# A minibinder on the strands and helices of Giardia prefoldin subunit 2

A tyrosine stands out on one strand of prefoldin subunit 2 from Giardia intestinalis, the target here. Its backbone pairs with a 71-residue minibinder, and several binder side chains gather around its ring. Every structure and every effect on binding below is computed, not measured.

Target sequence: MTGKEIDTAAQEYENLKGHAQALQEKLVHVTNDLREHKRVLETIEDIDSDRVAYRLVGEVLIKETVKEVKPYLSNTISSLQEVVKKLEEQLAGTEKQLLELRDKIETK

Starting binder sequence: SPSPYEKVFILFEDKDGNWYALWYLVDEDGNLVDVIYSSSNPEDLDVRIYRDEDGNEWVEVNGVDYLVVER

Binder strand 1 makes backbone hydrogen bonds to that tyrosine, target Y54, and to target L56, while strand 6 pairs with target L61 and K63. Other binder side chains lie against the target's helices. Each trial makes one or two substitutions in the running best, and only a predicted improvement is carried forward.

## The helical face and the paired strands

Trial 1 makes G30->Y in a binder loop, where the glycine only grazes target S79. Honestly, the mutant looks like a wash in the prediction, so the starting design stays. The tyrosine finds no lasting partner, probably because this loop lies at the margin of the site.

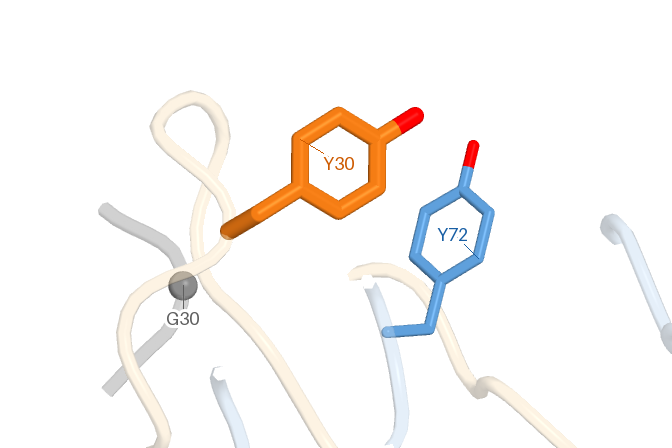
G30->Y near target Y72, with the old residue in gray, the new one in orange and the target's residues in blue. These views use one predicted model apiece and draw its polar contacts as dashes; the discussion ignores those that don't recur across predictions.

Trial 2 combines L11->S on strand 1 with Y20->F on strand 2. Binder L11 meets target Y54 through both backbone and side chain, and binder Y20 rests on target T43. Relative to the running best, the pair is predicted to disfavor complex formation. F20 still reaches target T43, whereas S11 keeps only the backbone bond, and binder I49 now touches target Y54. Lost leucine packing is the likelier cause, though neither substitution is tested alone.

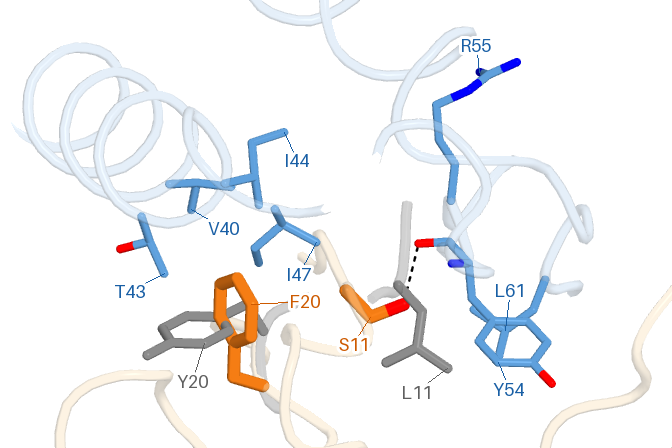
L11->S and Y20->F, with target residues including T43, Y54 and L61.

Trial 3 makes L22->Q on strand 2 and S38->H on strand 3. The leucine lies against target H37 and V40, and the serine hydrogen-bonds to target E36. Predicted affinity stands about level with that of the running best, and neither is kept. Q22 retains the leucine's partners, and H38 trades the hydrogen bond for packing against target D33, E36 and H37. That gain may offset losses elsewhere, including the bond from binder Y24 to target T76.

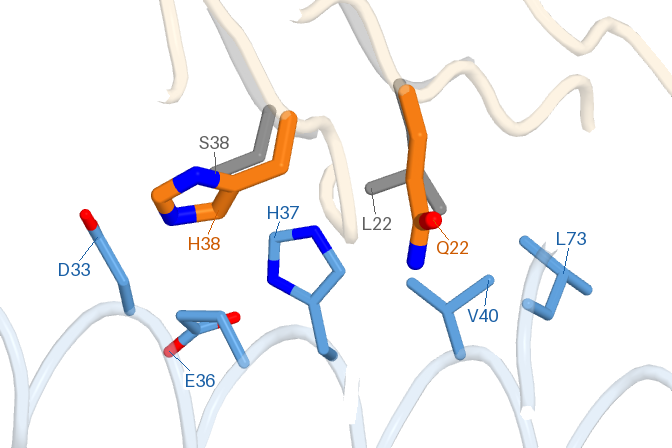
L22->Q and S38->H, with target D33, E36, H37, V40 and L73.

Trial 4 pairs S40->Q, in a loop touching target R39, with V68->F on strand 6, where the valine sits against target Y54 and K63. Introducing both sharply lowers the binder's predicted affinity. The variant cannot be placed reliably on the target, so its contacts are unknown. A bulky ring may crowd the strand pairing, but the glutamine could also be responsible.

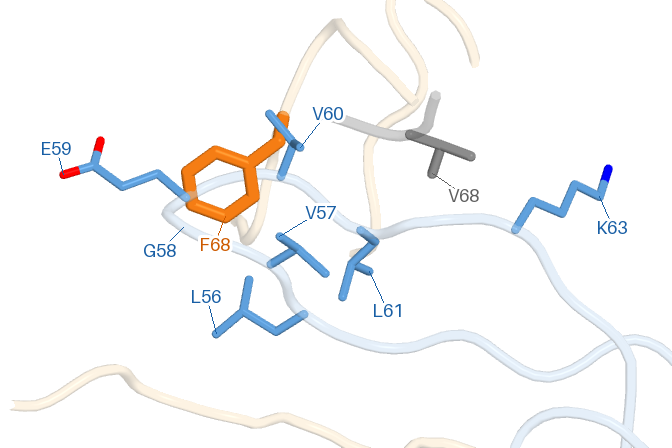
V68->F, with the variant laid onto the earlier design's pose beside target L56 through L61 and K63.

## Around target Y54 and L61

Trial 5 makes L11->D, replacing the leucine that pairs with and leans on target Y54. This variant is predicted to be a weaker binder than the running best. The binder shifts, D11 only brushes target L56 and Y72, and the backbone bonds to target Y54 and L56 disappear. Together with the serine variant, this suggests that a small polar or charged group cannot replace leucine against the aromatic ring.

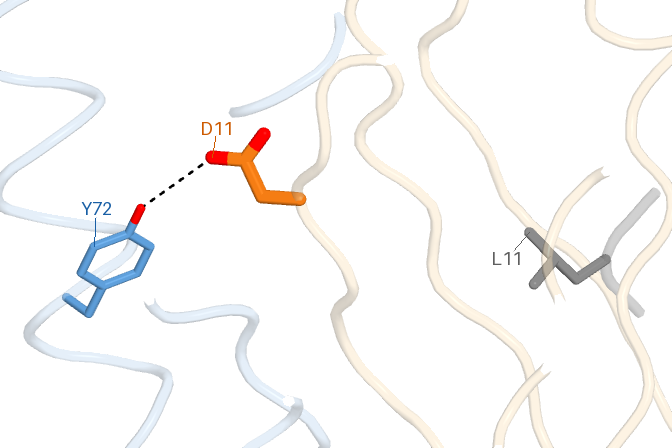
L11->D near target Y72, with the old binder laid onto the new pose.

Trial 6 makes V59->I on strand 5, where the valine touches target Y54 and L61. Honestly, the mutant looks like an improvement in the prediction, and it becomes the running best. Isoleucine has the same partners. Its extra carbon probably fills the space between them more snugly while keeping the beta-branched shape that suits a strand.

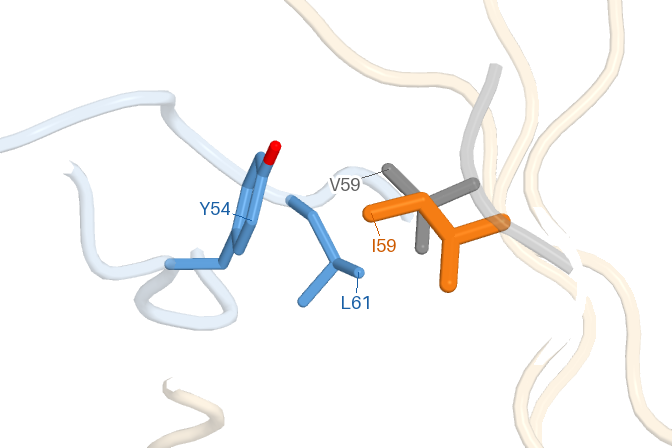
V59->I, with target Y54 and L61.

## The edges of the interface

Trial 7 makes L67->K and R71->T. Binder L67, on strand 6, lies against target V60 and pairs with the backbone of target L61, while the terminal R71 touches target I62 and E64. Relative to the running best, the pair seems to disfavor complex formation in the model. The pose moves, K67 keeps only the backbone bond, and T71 scarcely reaches target I62. Both positions lose packing, so either may contribute.

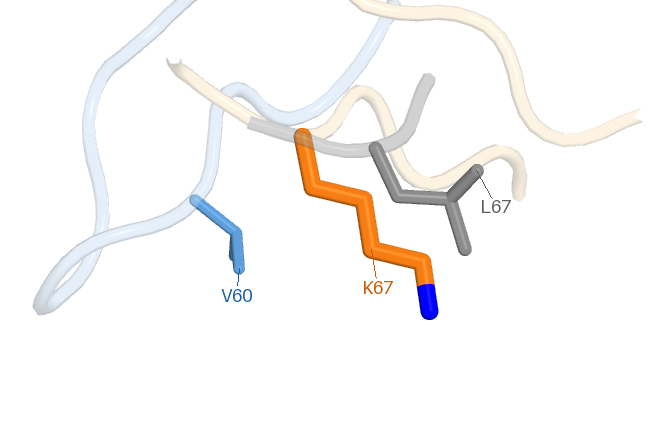
L67->K, with target V60.

Trial 8 combines D14->E on strand 1 with L32->R in a loop. The aspartate touches target I47 and has a backbone hydrogen bond with target R51, and the leucine rests on target L80. Computed affinity stands roughly level with that of the running best, which stays. In a shifted pose, E14 keeps only target I47, R32 forms a salt bridge with target D33, and binder S38 bonds to target E36. The new polar contacts may balance those given up.

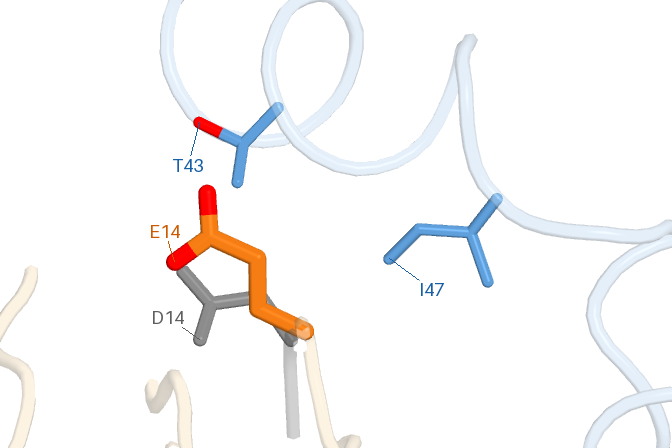
D14->E, with target T43 and I47.

Trial 9 makes K7->P on strand 1, where the lysine lies along target L56. Introducing it lowers the binder's expected affinity for the target. Proline hardly touches that leucine. It also lacks a backbone NH and restricts the chain, so it probably disturbs the strand as well as removing a long packing surface.

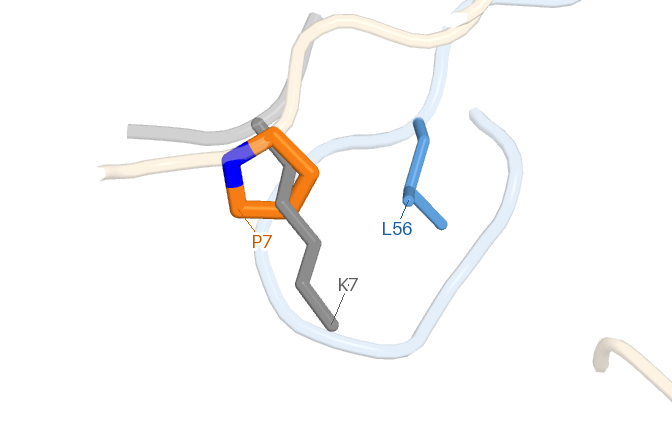
K7->P, with target L56.

## Strand 6 and the surface facing target H37

Trial 10 makes L22->S and V68->L. Binder L22 contacts target H37, V40 and L73, and binder V68 contacts target Y54 and K63. In predicted binding, this variant is little different from the running best, and it is set aside. S22 swaps its packing for a hydrogen bond to target H37, while L68 adds target L61 to the valine's partners. Both positions may have some latitude, or opposing effects may cancel.

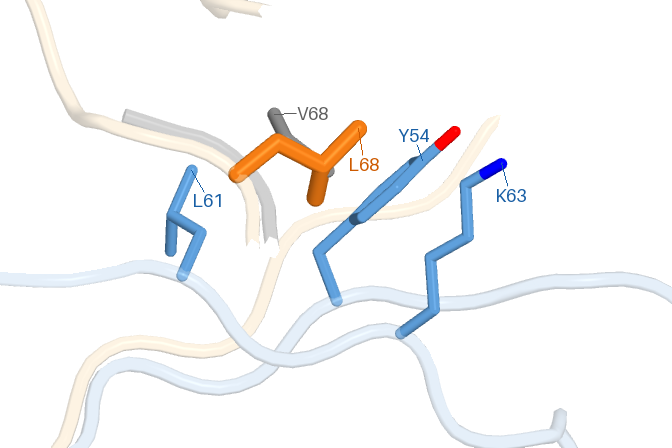
V68->L, with target Y54, L61 and K63.

Trial 11 pairs V35->N on strand 3 with D65->R on strand 6. The valine touches target D33 and H37, and the aspartate has no consistent target partner. Honestly, the modelled mutant looks like an improvement, and both substitutions enter the running best. The pose shifts, N35 only skims target K26 and D33, and R65 also lacks a partner. The contacts do not explain the gain, and neither substitution can take the credit alone.

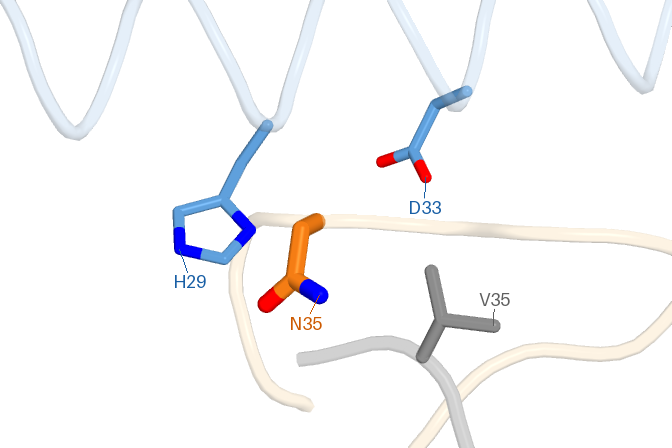
V35->N near target H29 and D33, with the old binder laid onto the new pose.

## Strand 1 beside the target's arginines

Trial 12 makes I10->K, replacing an isoleucine that nestles against target V69 and L73. Relative to the running best, it is predicted to strongly disfavor complex formation. The lysine lies against target R55, V69 and Y72, with its positive charge close to the arginine's. Repulsion, added to the cost of putting a charge on a hydrophobic patch, is the likely reason.

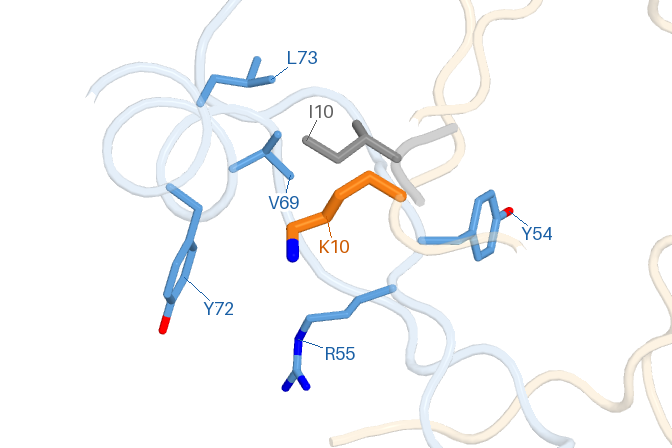
I10->K, with target Y54, R55, V69, Y72 and L73.

Trial 13 combines E13->R on strand 1 with Y24->A on strand 2. The glutamate has a backbone hydrogen bond with target R51, and the tyrosine currently rests on target L56. Predicted affinity stands far below that of the running best. The binder moves, leaving R13 in faint contact with target R51 and A24 just reaching target D33 and H37. Charge reversal beside an arginine and loss of a large ring are both plausible causes.

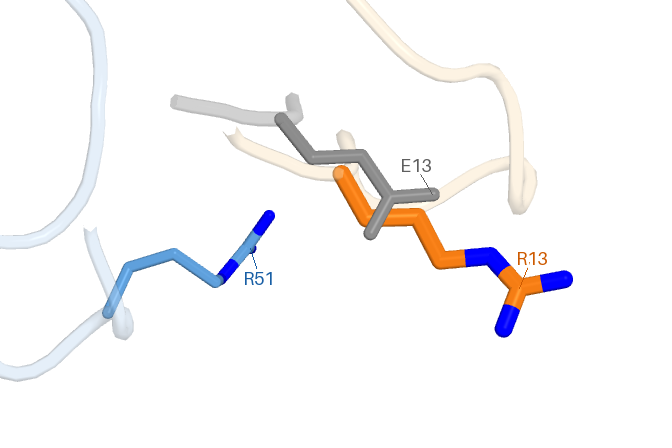
E13->R, with target R51.

Trial 14 makes E13->Y alone, at the same position bonded to target R51. Introducing it greatly lowers computed affinity. The backbone hydrogen bond survives, but binder I10 loses target L73 and binder D14 loses target I47. Both replacements of E13 remove a negative charge near target R51, which may matter. That reading is tentative, because the salt bridge they form in the starting design is not seen in the running best.

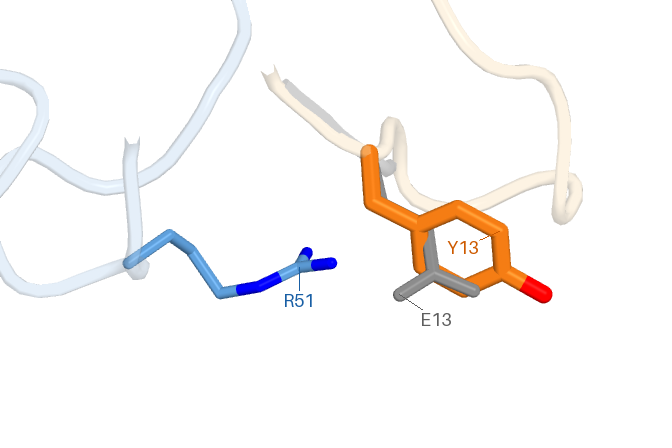
E13->Y, with target R51.

## The binder sheet over target Y54, L56 and L61

Trial 15 makes E57->W on strand 5, where the glutamate forms a salt bridge with target K63. The variant is predicted to bind much like the running best and is not kept. Tryptophan finds no stable contact, and binder V68 also loses touch with target K63. This salt bridge apparently contributes little, as is common for charge pairs that compete with water.

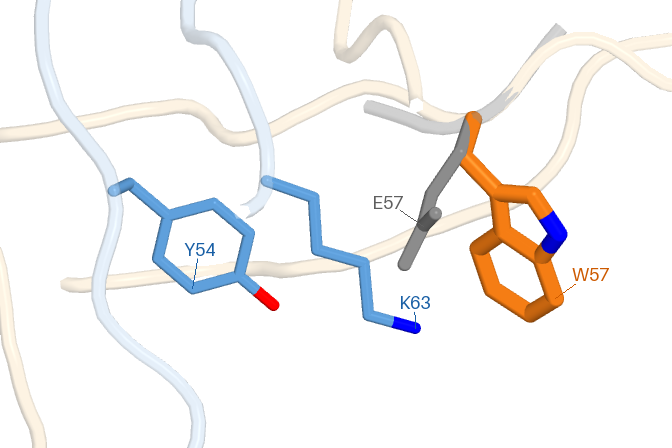
E57->W, with target Y54 and K63.

Trial 16 makes I59->W, where the isoleucine sits against target Y54 and L61. Honestly, the mutant looks like a large step backward in the prediction. Tryptophan touches the same residues and binder V68 gains target L61, but binder L11 no longer leans on target Y54, nor binder L67 on target V60. The ring is probably too large for this spot and displaces neighboring packing.

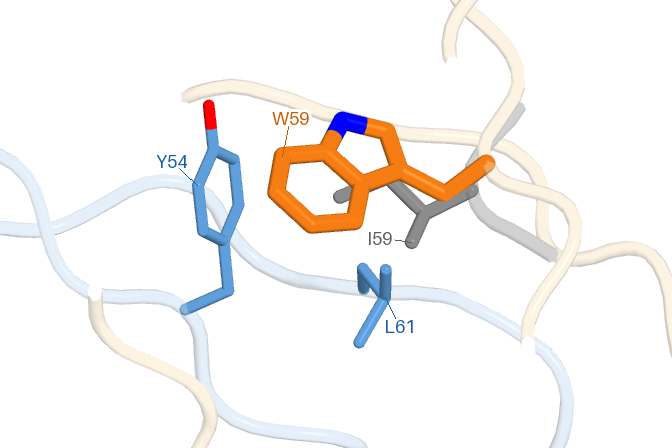
I59->W, with target Y54 and L61.

Trial 17 restores two starting residues with N35->V and I59->V. The asparagine lightly brushes target K26 and D33, and the isoleucine contacts target Y54 and L61. Relative to the running best, the pair is computed to disfavor complex formation. V35 settles on target D33, V59 keeps the same partners, and binder F9 regains packing with target L56 and L61. Given trial 6, the smaller side chain at position 59 is the likelier cause.

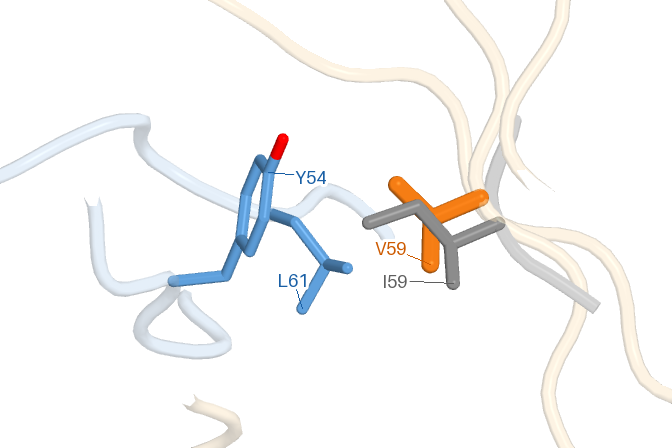
I59->V, with target Y54 and L61.

Trial 18 combines F9->G on strand 1 with N35->V. In the running best, F9 holds target L56 only through the backbone, and N35 grazes target K26 and D33. Predicted affinity stands above that of the running best, and both substitutions are kept. G9 retains the backbone bond, and V35 lies against target D33 and H37. Binder K7 gains a backbone bond to target G58, binder W23 reaches target L56, and binder Y20 reaches target V40, while binder F12 and L67 lose some packing. Removing the ring may let strand 1 pair further along the target, though the valine may share the credit.

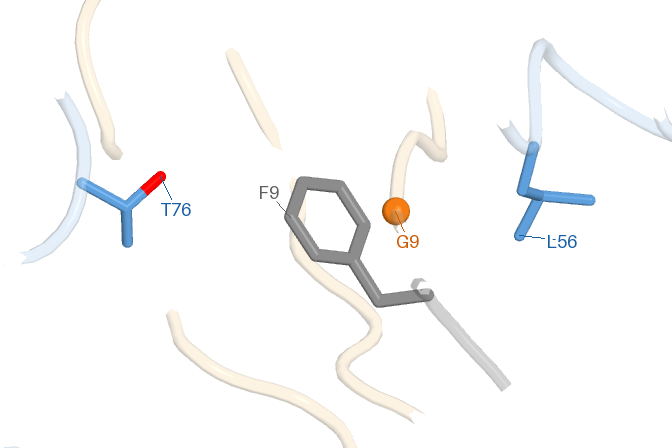
F9->G, with target L56 and T76.

## The whole interface

The best design overall comes from trial 18. It differs from the start by F9->G, V59->I and D65->R, and it is predicted to bind far better, with a confidently modelled interface.

Final binder sequence: SPSPYEKVGILFEDKDGNWYALWYLVDEDGNLVDVIYSSSNPEDLDVRIYRDEDGNEWIEVNGVRYLVVER

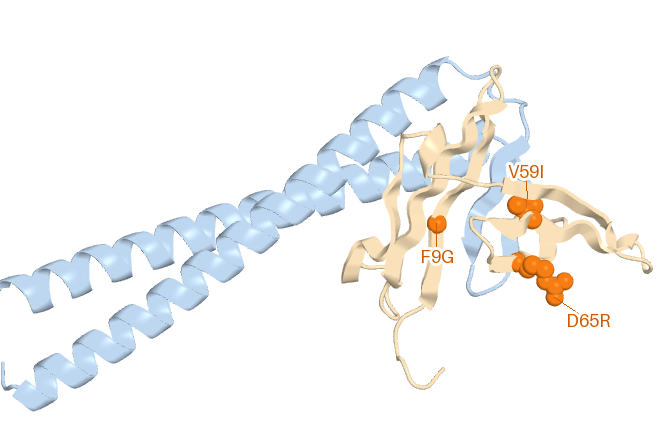
The whole final complex, with the target in pale blue, the binder in pale orange and the side chains that differ from the start as orange spheres.

The predictions favor a binder that pairs with the target's strands along both edges. Binder positions 7, 9 and 11 bond to the backbone of target G58, L56 and Y54, and binder positions 67 and 69 to that of target L61 and K63. Around target Y54, they favor medium aliphatic side chains, with leucine at binder position 11 and isoleucine at 59, where valine seems too small and tryptophan too large. They also favor a hydrophobic residue at binder position 10 and glutamate at 13, near target R51. Glycine suffices at binder position 9, at least alongside V35. Binder F12 covers target V40, I44, I47 and A53, though no trial tests it.

The predictions argue against proline at binder position 7, small polar or acidic residues at 11, and positive charge at 10. Evidence from paired substitutions also cautions against arginine at 13, phenylalanine at 68, and giving up the packing of binder Y24, L67 or R71. Binder positions 14, 22, 30, 32, 38 and 57 appear more forgiving, although the variants tried there bring no predicted gain.